# Fitting an antibody to the helix and strands of an acylphosphatase

How do you hold on to a surface that is oily in one spot and charged right beside it? That is the problem posed by this site on an acylphosphatase from Hyphomicrobiales. A helix and nearby β-strands present aromatic and aliphatic side chains among acidic and basic ones, so a binder has to cover the greasy parts without stranding the polar groups.

Every structure here is a prediction, and every outcome is inferred from those models, with nothing measured.

The target sequence: MSVDLFAFHVRITGKVQGVSYRAWTRDEAVQLGLTGWVRNEGDGSVSALIVGTSKSTSAMLERLWDGPSGSKVRAVDPQAIILDRALDGFVIADTV

The starting antibody Fv: VH: EVQLVESGGGLVQPGGSLRLSCAASGFTGTFNIIDWVRQAPGKGLEWVADVIIVLDLPIYNQRFKGRFTLSVDRSKNTLYLQMNSLRAEDTAVYYCARLNFTRRSLDYWGQGTLVTVSS VL: DIQMTQSPSSLSASVGDRVTITCKASQDINSYVAWYQQKPGKAPKLLIYSTDDLETGVPSRFSGSGSGTDFTLTISSLQPEDFATYYCQQRKNYPVTFGQGTKVEIK

HC and LC mark residues of the antibody's heavy and light chains, numbered sequentially along each chain. Residues without a prefix belong to the target. Each variant is compared with the parent sequence, the best design up to that point.

## The hydrophobic patch and its rim

What happens when HC Phe31 to Leu is combined with HC Phe101 to Leu?

Result: The variant scores far below the parent sequence and is dropped. In the parent, HC Phe31 of CDR-H1 rests against Phe8, Leu61 and Pro78, while HC Phe101 of CDR-H3 covers Leu61, Trp65, Val76 and Pro78. With the leucines, the model cannot place the antibody reliably. Leucine probably fills this patch less well than a broad ring, though either mutation could be responsible.

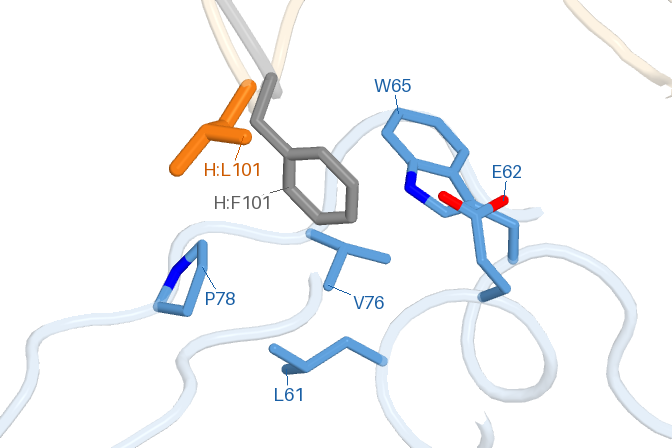
HC Phe101 to Leu, laid onto the parent's pose near Leu61, Glu62, Trp65, Val76 and Pro78, with the old side chain gray, the new one orange and target residues blue. In every panel, a dashed line is a polar contact in that particular model; only those that persist from model to model count as bonds in the text.

What does LC Tyr94 to Lys do in CDR-L3?

Result: The modelled interface improves, and this becomes the parent sequence. The tyrosine only grazes Glu62, the lysine finds no lasting partner, and the backbone hydrogen bond from HC Leu55 to Ser54 disappears. These contacts do not explain the gain, although a positive charge may suit the acidic stretch of helix nearby.

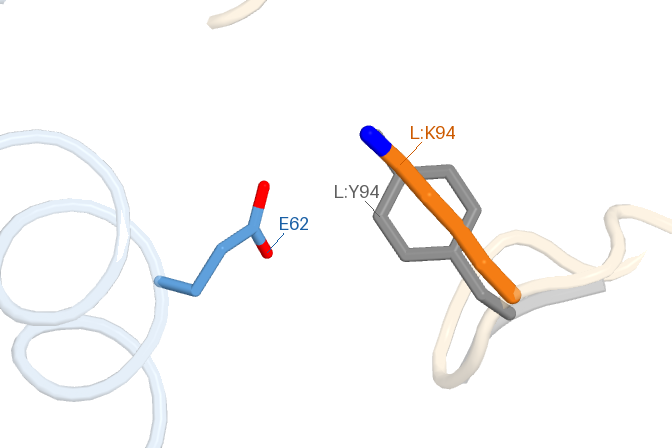
LC Tyr94 to Lys, shown with Glu62.

How does HC Leu55 to Phe fare in CDR-H2?

Result: It is predicted to bind worse, so leucine stays. The ring keeps leucine's contacts with Phe6, Phe8 and Ser54 and adds Ser58. Elsewhere, HC Thr102 gains a hydrogen bond to Asp77 and LC Asp52 pairs with Arg74. However, HC Val54 loses Phe8 and Ala80, and HC Thr30 stops packing against Ala80, suggesting that the extra bulk displaces neighbors.

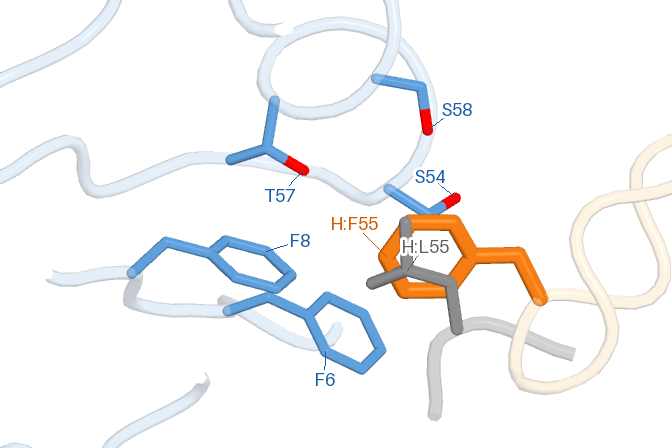
HC Leu55 to Phe, shown with Phe6, Phe8, Ser54, Thr57 and Ser58.

## CDR-H3 along the strand at Val76

What is the effect of HC Thr102 to Leu?

Result: The modelled interface deteriorates sharply, and the mutation is discarded. Threonine lies against Ala75 and hydrogen bonds to the backbone of Val76, whereas the leucine variant has no dependable binding pose. A larger side chain with no hydroxyl is probably a poor match for the strand's polar backbone.

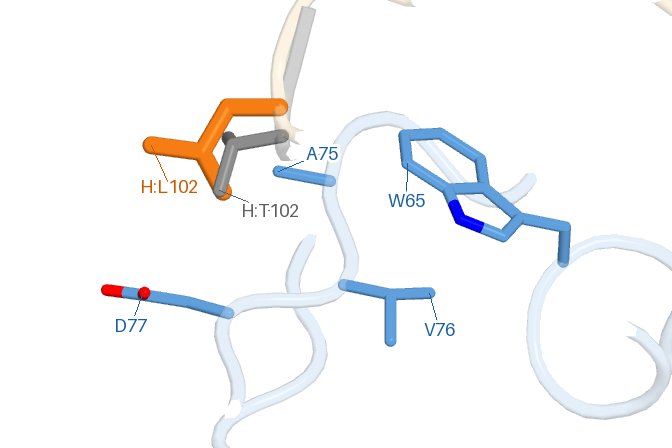
HC Thr102 to Leu, shown with Trp65, Ala75, Val76 and Asp77.

And HC Thr102 to Ser?

Result: Serine comes out ahead in the prediction and joins the parent sequence. It gives up the Ala75 contact, keeps the hydrogen bond to Val76 and adds one to Asp77. LC Asp53 also forms a salt bridge with Arg74. Shedding the methyl group may let the hydroxyl settle more comfortably against the strand.

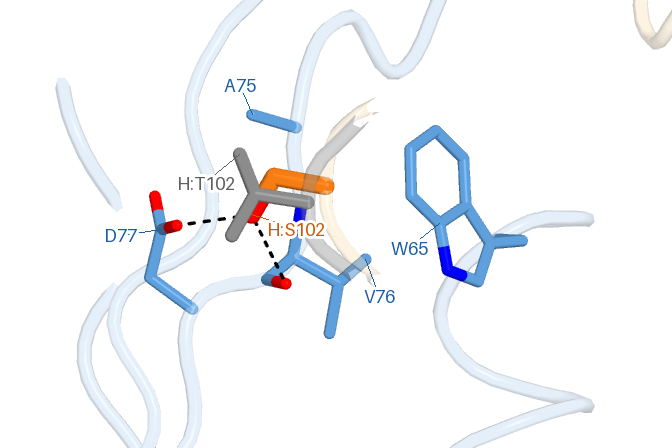
HC Thr102 to Ser, shown with Trp65, Ala75, Val76 and Asp77.

## CDR-H1 beside Gln79

What follows from HC Thr30 to Ile?

Result: The mutation is predicted to be very harmful and is left behind. Threonine hydrogen bonds to Gln79 through both its backbone and its side chain, and also to the backbone of Ala80. Isoleucine, similarly branched but nonpolar, retains only the packing against Ala80. HC Leu55 regains its hydrogen bond to Ser54, but that apparently cannot replace the lost network.

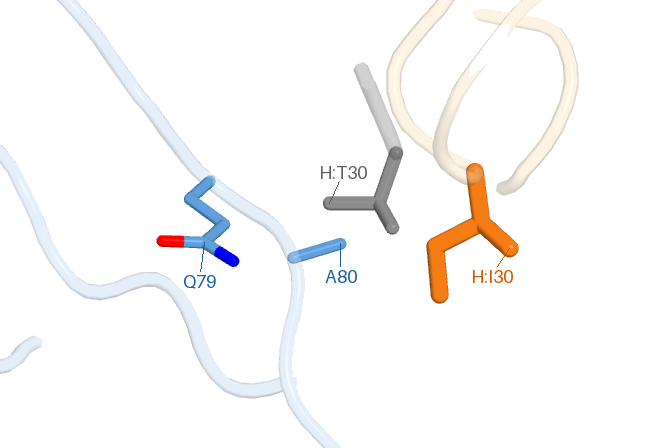
HC Thr30 to Ile, shown with Gln79 and Ala80.

Next door, what does HC Gly29 to Leu do?

Result: This variant falls far behind in the prediction and is not kept. Glycine merely brushes Gln79, yet with leucine the model settles on no trustworthy complex. So faint a contact does not explain the drop, and the cause may lie in the loop's shape.

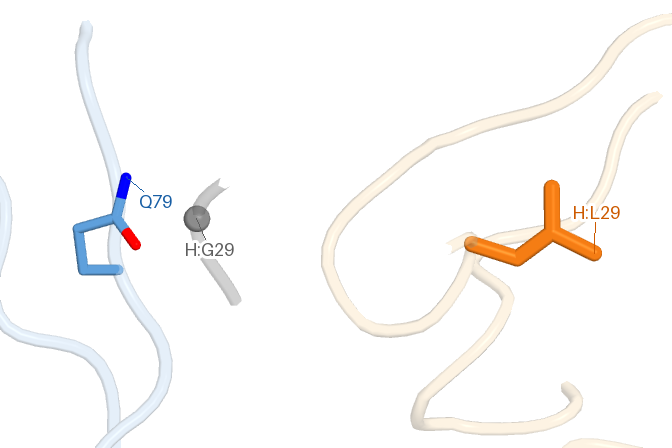
HC Gly29 to Leu, laid onto the parent's pose near Gln79.

How about HC Gly29 to Asp?

Result: It scores about level with the parent sequence, which keeps its glycine. Aspartate makes no persistent contact with the target, and the salt bridge between LC Asp53 and Arg74 lapses. The position evidently can take a side chain, so leucine's trouble may be its greasiness or greater bulk.

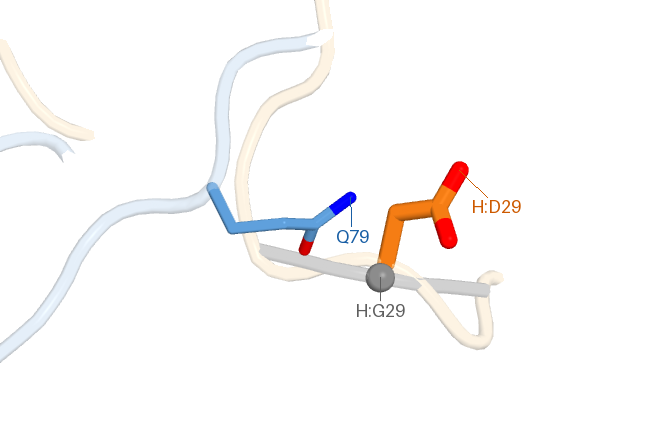
HC Gly29 to Asp, shown with Gln79.

## CDR-H2 and the light chain along the helix

What comes of pairing HC Leu55 to Phe with LC Lys92 to Arg?

Result: The pair is predicted to bind much worse, and neither mutation is carried forward. Arginine forms a salt bridge with Asp66, where lysine had no stable partner. Phenylalanine touches Phe6, Phe8 and Ser54, as leucine did, but HC Val54 again loses Phe8. The earlier result makes the ring the likelier culprit, though this variant cannot separate the two.

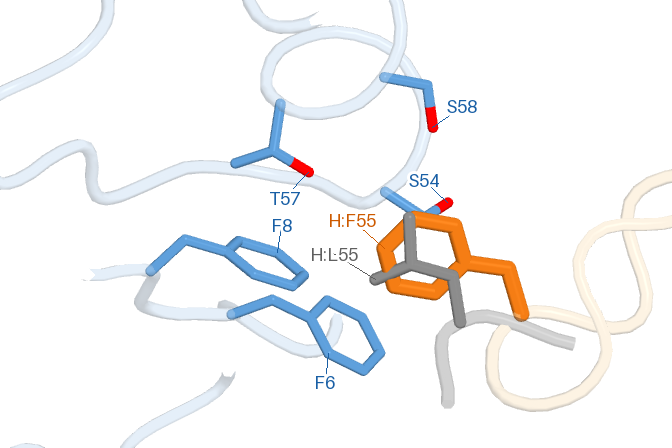
HC Leu55 to Phe, shown with Phe6, Phe8, Ser54, Thr57 and Ser58.

What about LC Tyr32 to Met together with LC Asp53 to Gln?

Result: The combination scores above the parent sequence and replaces it. In CDR-L1, methionine still lies against Trp65 but lacks tyrosine's hydrogen bond to that residue's backbone. In CDR-L2, glutamine gives up the Arg74 salt bridge and finds no steady substitute. Meanwhile, LC Lys92 now pairs with Asp66. That pairing may contribute, but this variant alone cannot credit either mutation.

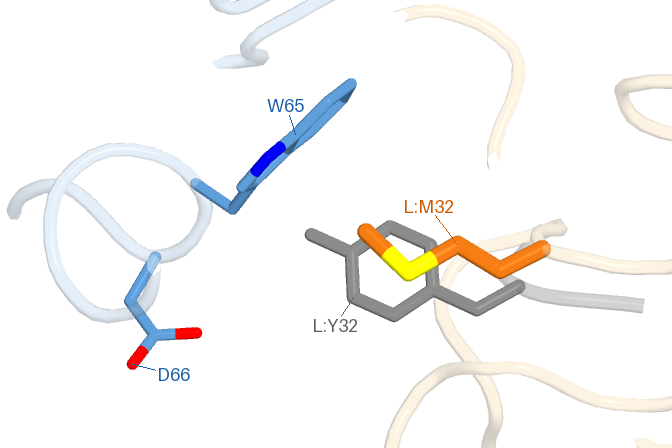
LC Tyr32 to Met, shown with Trp65 and Asp66.

How does HC Leu55 to Phe behave with this light chain?

Result: It scores far below the parent sequence, and leucine remains. The ring adds Ser58 to leucine's contacts, but HC Val54 loses Phe8 and HC Thr30 loses its hydrogen bonds to Gln79. The bulk seems to disturb even the adjacent loop.

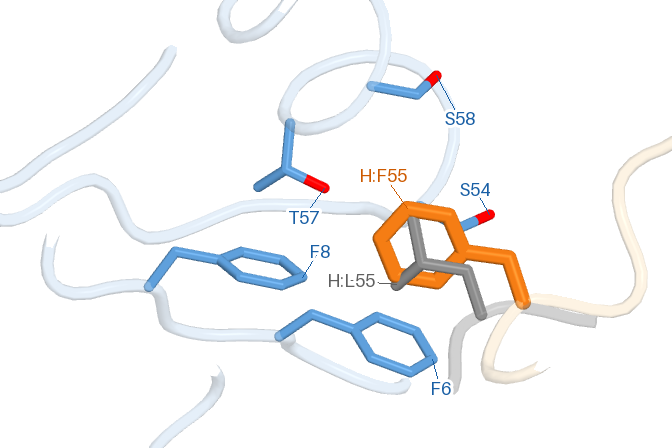
HC Leu55 to Phe, shown with Phe6, Phe8, Ser54, Thr57 and Ser58.

What does LC Lys92 to Arg do by itself?

Result: It is predicted to be harmless but no real help, so lysine stays. Either residue forms the salt bridge with Asp66, which suggests that the charge matters more than the group carrying it.

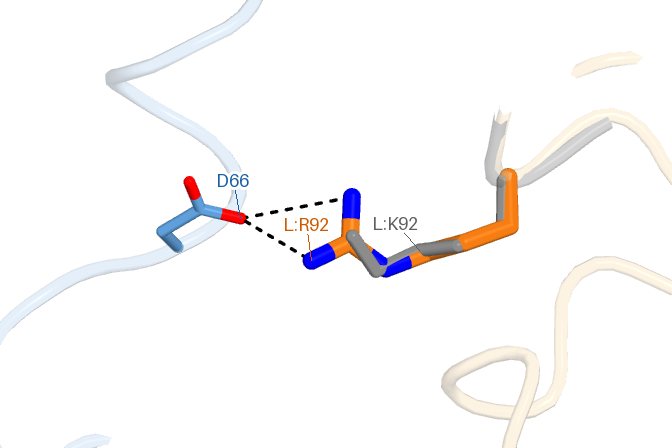
LC Lys92 to Arg, shown with Asp66.

What if HC Leu55 to Phe comes with LC Met32 to Tyr?

Result: The modelled interface deteriorates severely, and both mutations are set aside. Tyrosine restores the hydrogen bond to the Trp65 backbone, and phenylalanine again reaches Ser58. HC Thr30, however, loses its hydrogen bonds to Gln79 and Ala80. This resembles the disturbance from the ring alone, although tyrosine may share the blame.

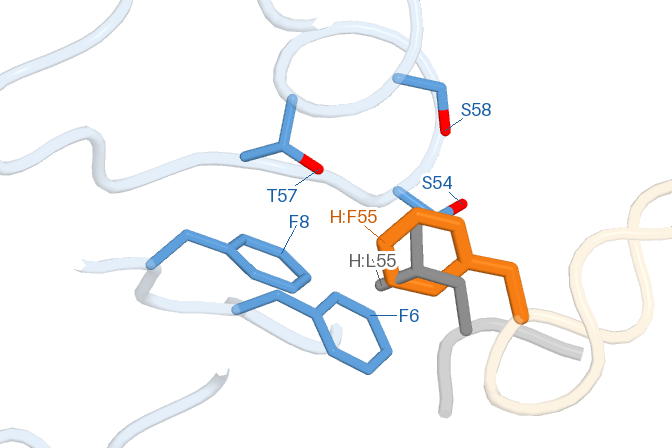
HC Leu55 to Phe, shown with Phe6, Phe8, Ser54, Thr57 and Ser58.

How do HC Thr30 to Ser and HC Val54 to Leu work together?

Result: They come out behind in the prediction and are not adopted. Despite its hydroxyl, serine loses threonine's hydrogen bonds and only skims Ala80. The new leucine keeps Phe8 but trades Ala80 for Phe6, while HC Leu55 picks up Ser58. The lost hydrogen bonds are a plausible cause, and either mutation could have disrupted them.

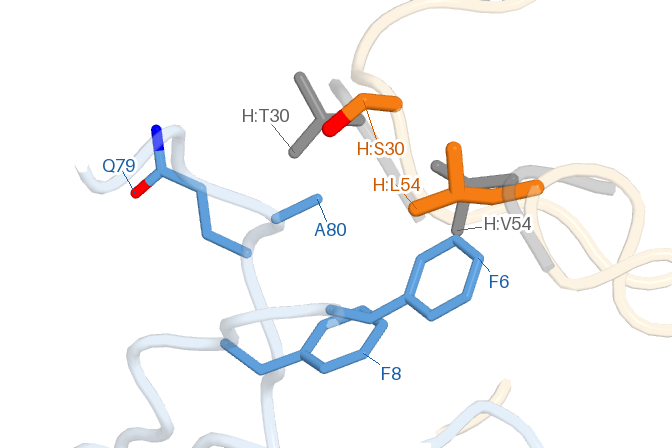
HC Val54 to Leu and HC Thr30 to Ser, shown with Phe6, Phe8, Gln79 and Ala80.

What is the effect of LC Met32 to Tyr alone?

Result: It is predicted to bind worse, so methionine is retained. Both side chains contact Trp65, and tyrosine adds its hydrogen bond to the backbone there. Yet LC Lys92 loses its salt bridge with Asp66, and HC Phe101 loses contact with Glu62. Flexible methionine may let these neighbors fit better than a rigid ring does.

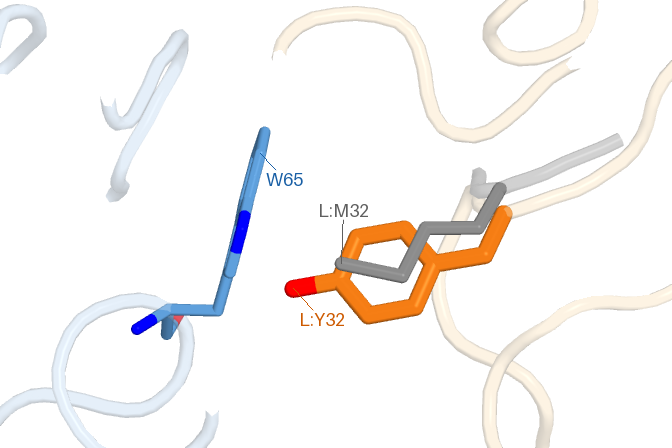
LC Met32 to Tyr, shown with Trp65.

## The whole interface

The best design carries HC Thr102 to Ser, LC Tyr32 to Met, LC Asp53 to Gln and LC Tyr94 to Lys. It is predicted to bind far better than the starting antibody, with a confidently modelled interface.

Its sequence: VH: EVQLVESGGGLVQPGGSLRLSCAASGFTGTFNIIDWVRQAPGKGLEWVADVIIVLDLPIYNQRFKGRFTLSVDRSKNTLYLQMNSLRAEDTAVYYCARLNFSRRSLDYWGQGTLVTVSS VL: DIQMTQSPSSLSASVGDRVTITCKASQDINSMVAWYQQKPGKAPKLLIYSTDQLETGVPSRFSGSGSGTDFTLTISSLQPEDFATYYCQQRKNKPVTFGQGTKVEIK

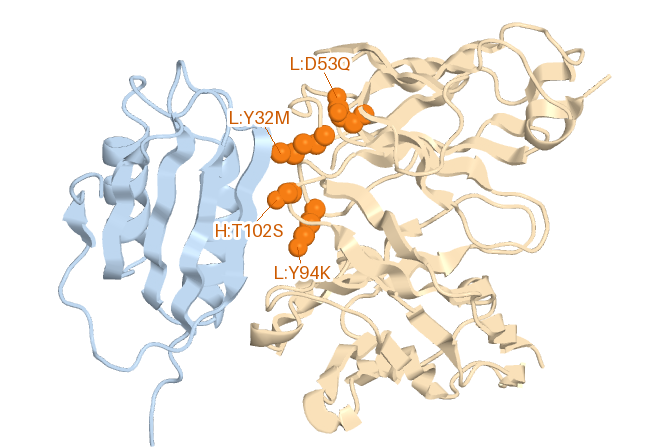
The final complex, with the target pale blue, the antibody pale orange and side chains that differ from the start as orange spheres.

At the center, the predictions favor aromatic rings at HC Phe31 and HC Phe101, tested only as a pair, over the patch around Leu61 and Pro78. Beside them, the aliphatic HC Val54 and HC Leu55 cover Phe8 and its surroundings. Along the strand, the models prefer small hydroxyl side chains: HC Thr30 at Gln79 and Ala80, and HC Ser102 at Val76 and Asp77.

On the helix, they favor LC Met32 against Trp65, with positive charges facing the acids. HC Arg104, never varied, pairs with Glu62, and either lysine or arginine at LC position 92 pairs with Asp66. Lysine is also preferred to tyrosine at LC position 94, without a steady contact.

The predictions argue against phenylalanine at HC position 55, swapping both central rings for leucine, and bulky nonpolar residues at HC positions 29, 30 and 102. Above all, they caution against gaining a local contact at the expense of its neighbors.